# Mutating a minibinder against the flagellar protein FlgN

The binder covered a largely helical face of FlgN from Agromyces tardus, a stretch of leucines and other nonpolar side chains bordered by charged ones. It was a 67-residue minibinder that laid two helices and a loop across this surface.

Target sequence: MLPGAPLDEHAIDLLREQLAALDRLRIGVLDELPALAPPDVIREWRSSAADRCSERIRELNADAHWIGEHLHDAALALRHRIDEVEAQLAERRAAAALAAASVATPPSEGWRWTTG

Starting binder sequence: DEDALLARAFVRFFLAAEPEDRPGRIEIFVAYFREQIRNLQPFTVEGFRRFAEANLGRELTPEEFSL

The two are predicted to dock like this:
Amino acid sequence: MLPGAPLDEHAIDLLREQLAALDRLRIGVLDELPALAPPDVIREWRSSAADRCSERIRELNADAHWIGEHLHDAALALRHRIDEVEAQLAERRAAAALAAASVATPPSEGWRWTTG
Amino acid sequence: DEDALLARAFVRFFLAAEPEDRPGRIEIFVAYFREQIRNLQPFTVEGFRRFAEANLGRELTPEEFSL
């Protein structure tokens, strides 16, 4: 993918792949967080959904929540970016169609060519 | 799978930080995605590492970045 490349159908495809990747990353991060935390915290976390006395468990739950919310917000921003790119591409397609119609109707070289 | 490796890399990067620094690690991770989206670039483990190092102004330690 070329940096700063003009928006096109390949850009839309890449952005949709990025959206899918963010969703997989969100799920993957939330799965990996307990797997890599200290074993005693992991054991307590799994057994204490109703027990909120442990400061370490509360901190891990808050971290998981914050990560999830931030990745959700990134996915929303990406959805908005996709909408913008789709709108820009639609505008460019309309302009190209208008330009092609002008060439088919010979505006500047018309006396030499007939519309076919 | 690059997405699985990236998720693991981020979690290690996040957990290596002291608790008070962890919100900033989330911000770095999210900022990486925003930059890649803006530039139409894929999300990669190496790209994340370099982005994080640039934001911290130093190389990551082995505890902060390992696969």
């Amino acid at each position: 993918m070329l940096p700063g490349a003009p928006l096109d159908e390949h850009a839309i495809d890449l952005l949709r792949e990025q959206l899918a990747a963010l969703d997989r990353l969100r799920i993957g991060v939330l799965d990996e967080l307990p797997a890599l935390a200290p074993p005693d915290v992991i054991r307590e976390w799994r057994s204490s959904a109703a027990d909120r006395c442990s400061e370490r468990i509360r901190e891990l739950n808050a971290d998981a929540h914050w990560i999830g919310e931030h990745l959700h917000d990134a996915a929303l921003a990406l959805r908005h970016r996709i909408d913008e790119v789709e709108a820009q591409l639609a505008e460019r397609r309309a302009a190209a169609a208008l330009a092609a119609a002008s060439v088919a109707t010979p505006p500047s070289e018309g006396w030499r060519w007939t519309t076919g | 799978d690059e997405d699985a490796l990236l998720a693991r890399a981020f979690v290690r990067f996040f957990l290596a930080a002291e608790p008070e620094d962890r919100p900033g690690r989330i911000e770095i991770f999210v900022a990486y995605f925003r930059e890649q989206i803006r530039n139409l670039q894929p999300f990669t483990v190496e790209g994340f590492r370099r982005f994080a190092e640039a934001n911290l102004g130093r190389e990551l330690t082995p505890e902060e970045f390992s696969l």

Every structure here was computed, and every verdict on binding came from a predicted score for the interface, not from a measurement. Each design was made from the best one so far, called the parent, and compared with it.

## I26D

With I26D, the modelled interface deteriorated. Ile26, on the binder's second helix, had rested against the target's Trp66, Ile67 and His70, whereas the mutant could not be placed reliably. Putting a charge against this mostly nonpolar patch was probably costly.

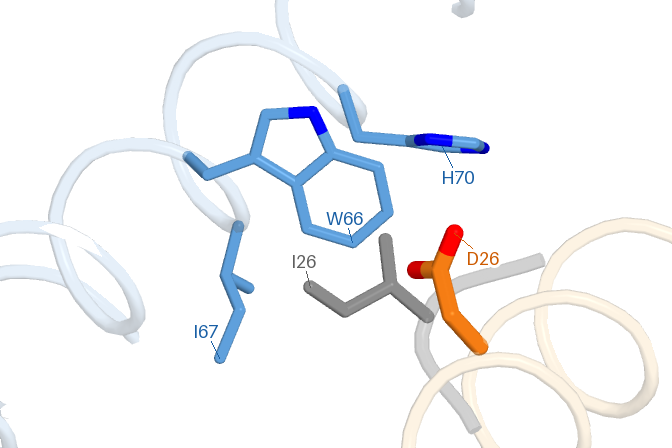
I26D beside the target's Trp66, Ile67 and His70, with the old side chain gray, the new one orange and target residues blue. In every panel, a dashed line is a polar contact in that particular model; only those that persist from model to model count as bonds in the text.

## F43S

F43S was also expected to hurt. From a binder loop, Phe43 had covered the target's Gln18, Ala21 and Leu22. The serine version gave no trustworthy complex, plausibly because so small and polar a side chain could not replace the ring.

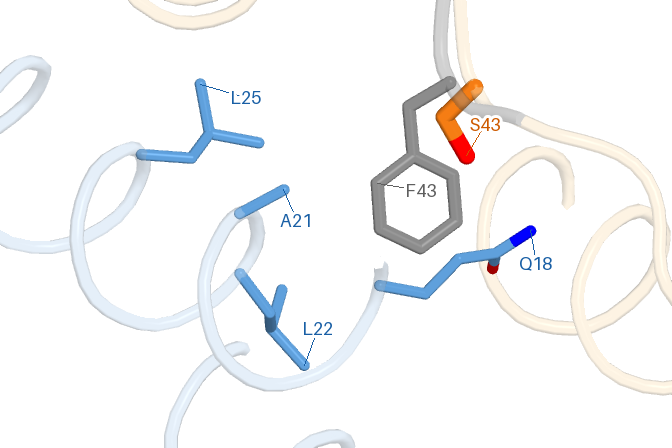
F43S with the target's Gln18, Ala21, Leu22 and Leu25.

## R12Q and N39H

The pair R12Q and N39H was computed to be unfavorable. Arg12, on the binder's first helix, had only grazed the target's Leu36, and Asn39, on the second, had no lasting partner. The mutant's placement was uncertain, and such sparse contacts did not explain why.

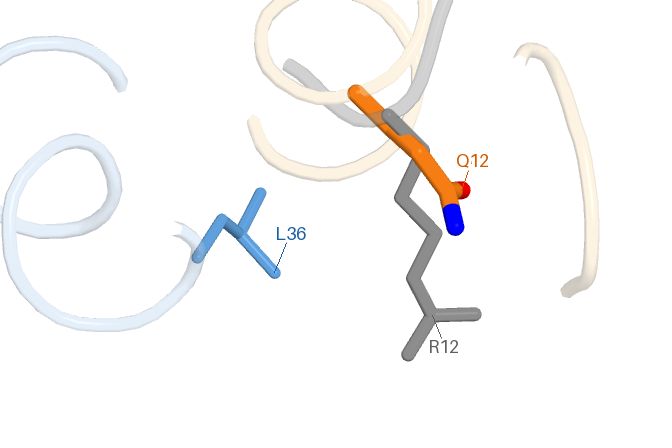
R12Q near the target's Leu36.

## F14L and I26V

Combining F14L with I26V made the modelled interaction weaker. The binder's Phe14, on the first helix, had lain against the target's Leu33, Asp63 and Ile67, sharing the last with binder Ile26. No dependable arrangement emerged. Both replacements were nonpolar but smaller, suggesting that volume mattered at one or both positions.

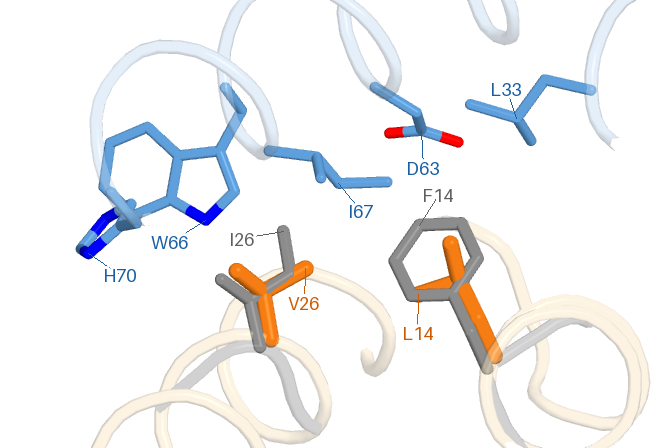
F14L and I26V with the target's Leu33, Asp63, Trp66, Ile67 and His70.

## F33L

F33L greatly improved the modelled interface. On the binder's second helix, Phe33 had met the target's Leu22, Leu25 and Leu71, and leucine kept Leu22 and Leu25 while easing away from Leu71. Added contact was therefore not the explanation; perhaps the ring had been too bulky for the helix to settle well. This design became the parent.

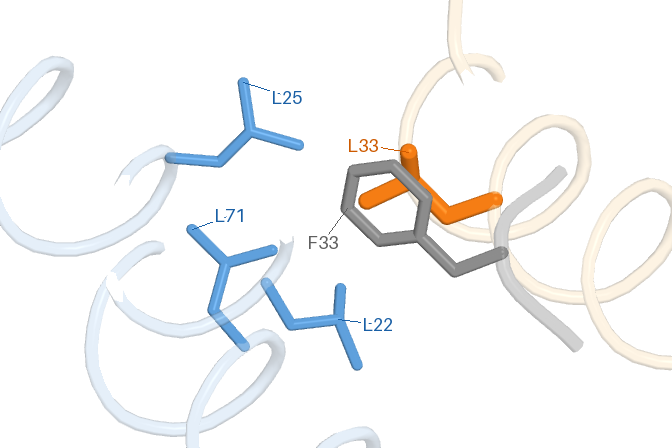
F33L among the target's Leu22, Leu25 and Leu71.

## R34Y and L56E

R34Y together with L56E was superior by the score. Arg34, on the binder's second helix, had made no consistent contact, but tyrosine leaned on the target's Ala74, a small side chain that leaves room for a ring. Binder loop position 56 had no stable partner before or after. The tyrosine offered the more visible explanation, though it was never tested alone. Both mutations were carried forward.

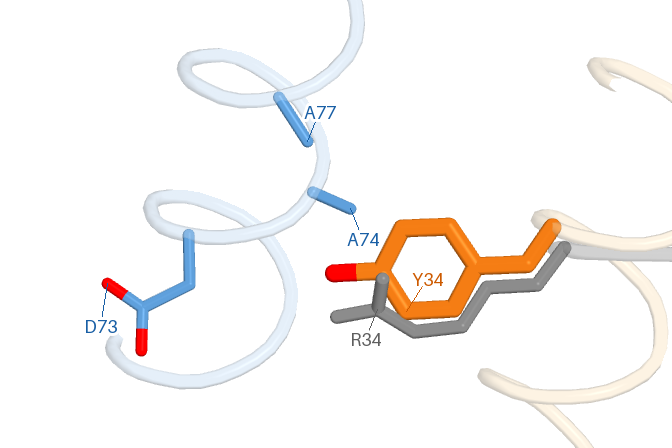
R34Y beside the target's Asp73, Ala74 and Ala77.

## R22H and F43T

With R22H and F43T, the modelled interaction became much weaker. On the binder's second helix, His22 formed a hydrogen bond to the target's Asp63, which Arg22 had only brushed in this parent. Meanwhile, the binder's Phe43 had spanned target Gln18, Ala21, Leu22 and Leu25, and threonine kept just a glancing touch on Leu25. That lost coverage was the likelier cause, given the earlier serine result.

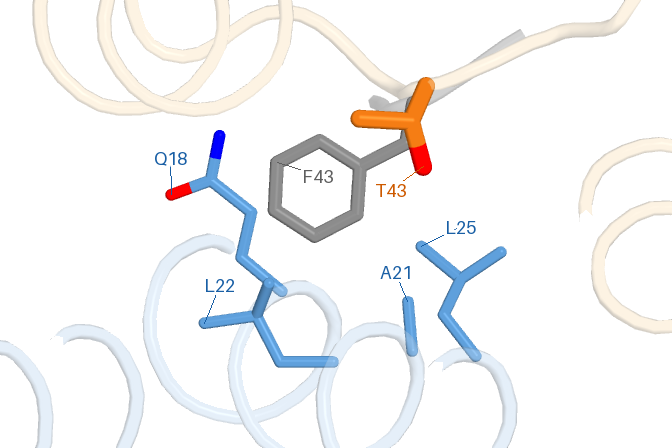
F43T with the target's Gln18, Ala21, Leu22 and Leu25.

## D1I and L15Q

D1I plus L15Q was inferior by the score. At the binder's N-terminus, isoleucine gave up a faint contact with the target's Arg24. On the first helix, binder Leu15 had nestled against target Leu33 and Leu36, while glutamine hardly reached Leu33. A polar amide probably suited those leucines poorly, although either mutation could have contributed.

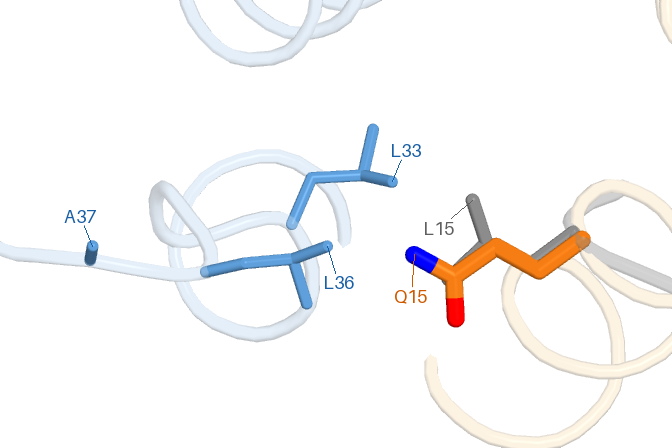
L15Q near the target's Leu33, Leu36 and Ala37.

## F13W

F13W left the modelled interface essentially unchanged. Neither ring at this position on the binder's first helix engaged the target steadily, so the extra bulk apparently had nothing to cover. The parent was retained.

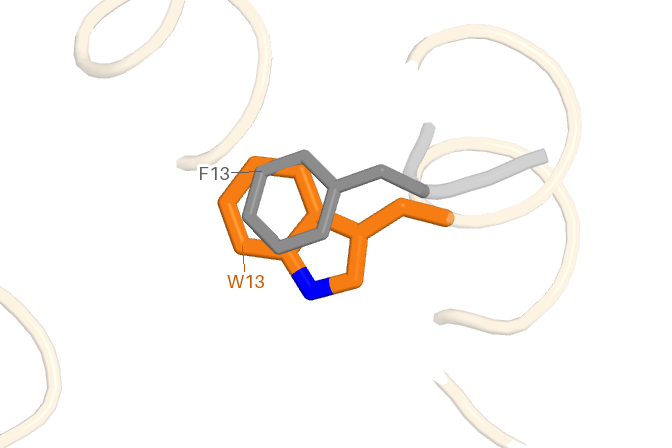
F13W, with no target residue close enough to be drawn.

## F14M and F43I

F14M with F43I was computed to be strongly unfavorable. The binder lost the ring that met target Leu33, Asp63 and Ile67, along with the ring over Gln18, Ala21, Leu22 and Leu25, and could no longer be docked convincingly. Both replacements were hydrophobic, so shape and size seemed to matter at one site at least.

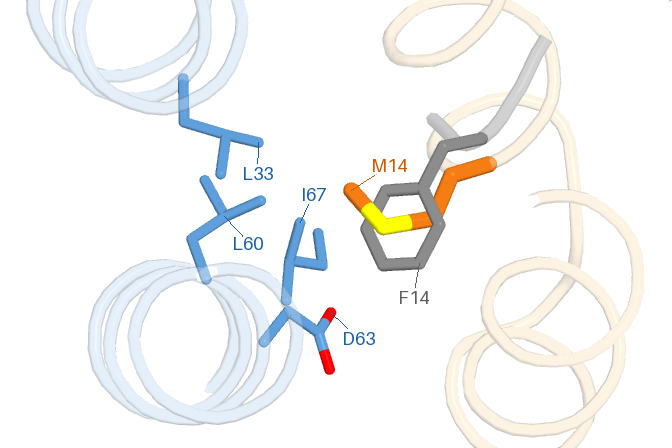
F14M with the target's Leu33, Leu60, Asp63 and Ile67.

## F10D and L33I

The modelled interface deteriorated under F10D and L33I. Phe10, on the binder's first helix, had pressed on the target's Val29 and Ile67; aspartate merely skimmed Val29. The binder's Ile33 sat against target Leu25 and Leu71, where its leucine had made only light contacts in this parent.

Elsewhere, binder Val11 lost target Val29 and Glu32, while binder Leu15 and Ile26 reached target Leu60 and Asp63, respectively. The charge in a nonpolar site was the stronger suspect, but the mutations were not separated.

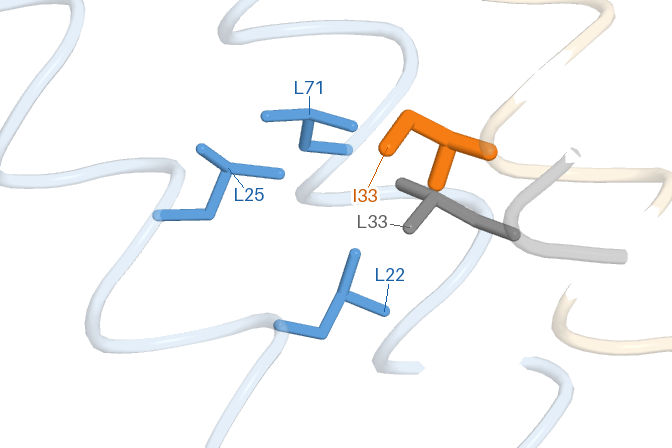
L33I among the target's Leu22, Leu25 and Leu71.

## F14D and L33M

F14D and L33M together were expected to hurt badly. The binder's Asp14 gave up the ring's packing and sat near the target's Asp63, where like charges would presumably repel. Binder Met33 rested on target Leu22. Binder Arg22 now formed a salt bridge with target Glu59 but also approached target Arg56, and binder Leu15 met target Leu60, suggesting that this end of the interface had shifted.

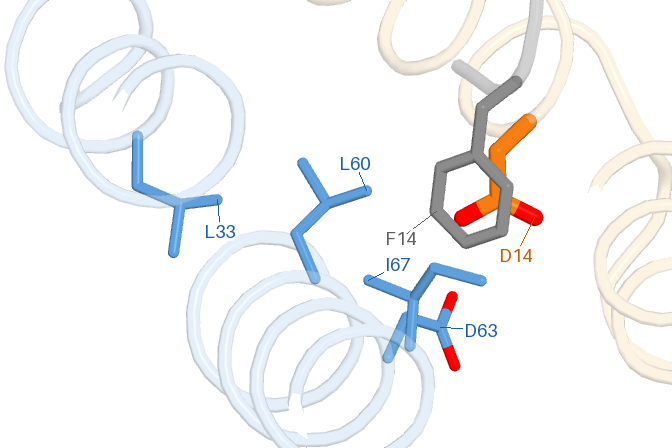
F14D with the target's Leu33, Leu60, Asp63 and Ile67.

## L5A

L5A made no appreciable difference to the score. This position on the binder's first helix had no persistent target contact with either side chain, which probably explained the tolerance. The mutation was not kept.

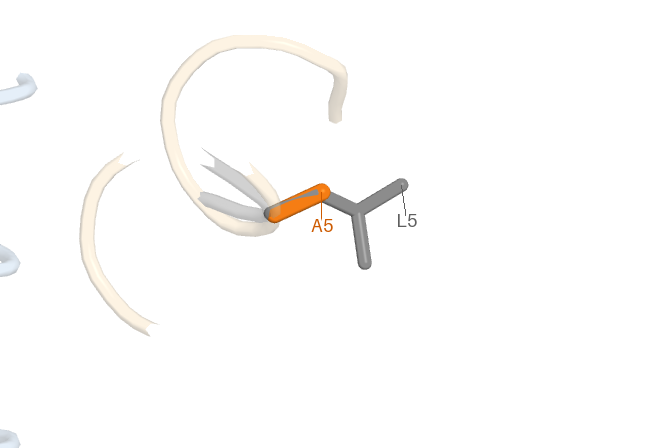
L5A, with no target residue near enough to show.

## F14V and F43P

Pairing F14V with F43P weakened the modelled interaction sharply. The binder's rings had covered the patches around target Leu33 and Leu22, and without them its position was poorly defined. Valine and proline probably lacked the reach, and proline may also have constrained the loop.

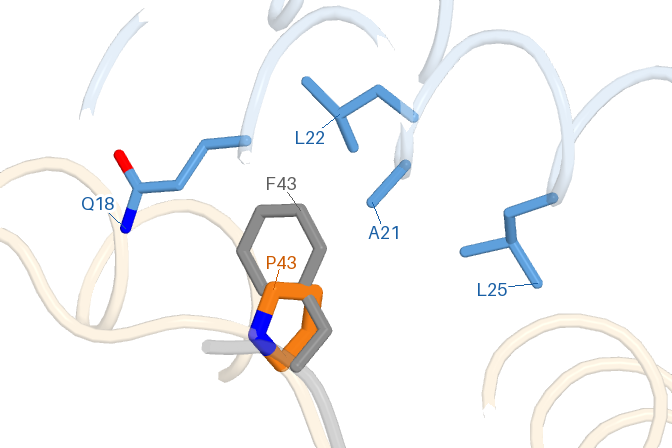
F43P with the target's Gln18, Ala21, Leu22 and Leu25.

## D3Y and F14Y

D3Y with F14Y was inferior by the score. On the binder's first helix, Tyr3 kept aspartate's contacts with target Ala21 and Arg24, though without a negative charge to complement the arginine. Binder Tyr14 retained target Leu33 and Asp63 and added a hydrogen bond to Asp63, but lost Ile67. The new bond apparently did not make up for the other changes.

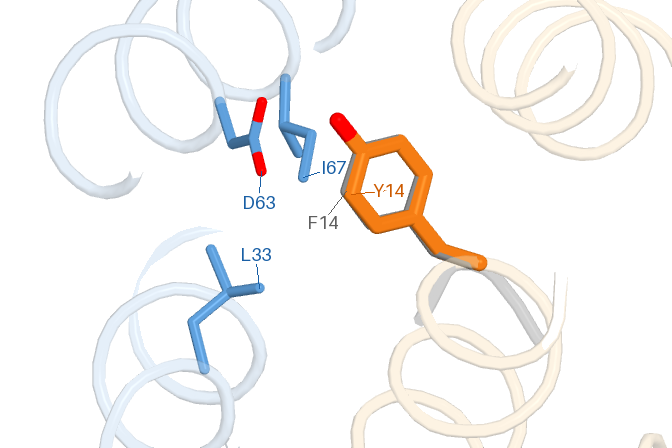
F14Y beside the target's Leu33, Asp63 and Ile67.

## F29V

F29V caused a large deterioration in the modelled interface. Phe29, on the binder's second helix, had only lightly touched target Leu25 and Leu71, and valine held neither.

The effects spread. Binder Phe10 traded target Ile67 for Leu25, binder Phe14 lost target Leu33, and binder Leu15 lost target Leu36, although binder Leu33 settled onto target Leu22. The ring may thus have been bracing the binder's helices in position.

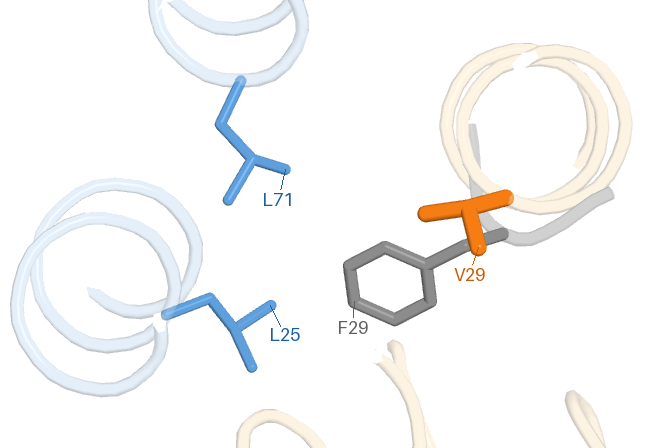
F29V near the target's Leu25 and Leu71.

## A54E

A54E was computed to be roughly neutral. Neither alanine nor glutamate on the binder's third helix had a regular target partner, so the added charge presumably went unfelt. The parent stayed the same.

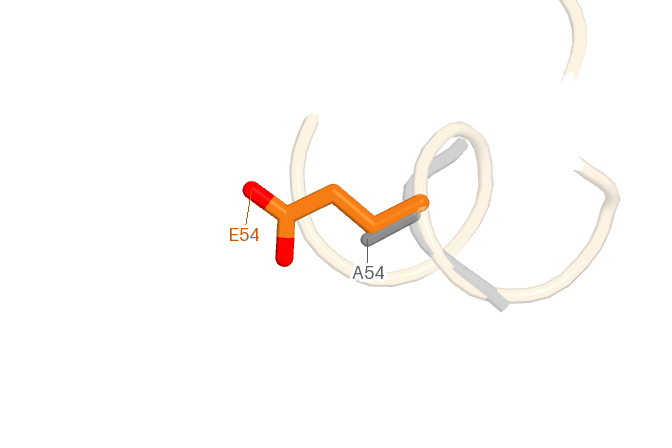
A54E, with no target residue within drawing range.

## E27L and L60M

With E27L and L60M, the modelled interaction grew stronger. Glu27, on the binder's second helix, had lacked a steady partner, whereas leucine lay against the target's Trp66, a good match for a nonpolar side chain. Binder loop position 60 made no sustained contact in either form.

The binder's Leu67 also reached target Ala77 and Leu78, and its Leu33 firmed up on target Leu22, while its Phe14 lost target Ile67. Covering the tryptophan plausibly helped, but the gain belonged to the pair, and both were kept.

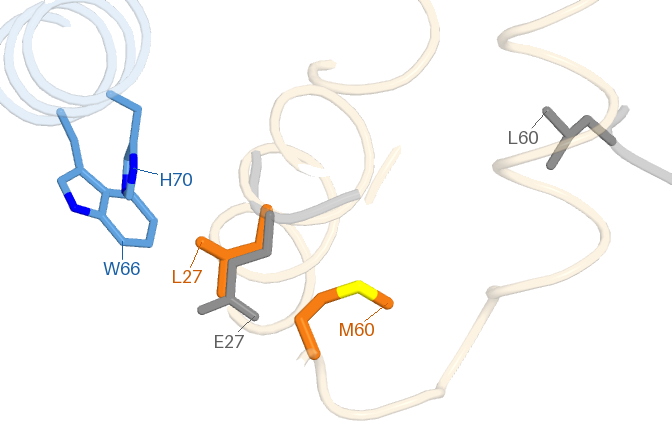
E27L beside the target's Trp66 and His70.

## The resulting binder

The best design overall carried E27L, F33L, R34Y, L56E and L60M. Its interface was confidently modelled and far superior to the starting one by the score.

Final binder sequence: DEDALLARAFVRFFLAAEPEDRPGRILIFVAYLYEQIRNLQPFTVEGFRRFAEANEGREMTPEEFSL

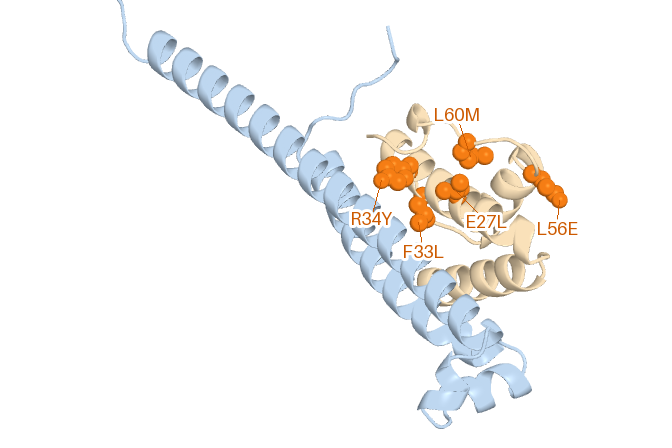
The final complex, with the target pale blue, the binder pale orange and the side chains that differ from the start as orange spheres.

## What this target wants

The predictions favored broad nonpolar coverage. On the binder's first helix, Phe10, Val11, Phe14 and Leu15 covered the region around target Val29, Leu33, Leu36 and Ile67, with Asp3 and Arg8 forming salt bridges to target Arg24 and Glu32. Every design replacing binder Phe14 fared worse, though each carried another mutation.

Single mutations gave the clearest guidance for the binder: a nonpolar Ile26 against target Trp66 and Ile67, a large ring at 29, leucine rather than phenylalanine at 33, and Phe43 over target Ala21 and Leu22. Paired mutations more tentatively supported binder Leu27 on target Trp66 and binder Tyr34 on target Ala74.

The models argued against shrinking the rings at binder positions 14, 29 and 43, placing aspartate in nonpolar sites or beside target Asp63, and giving up packing for a hydrogen bond. Binder positions 5, 13 and 54 tolerated the substitutions tried but offered no predicted gain.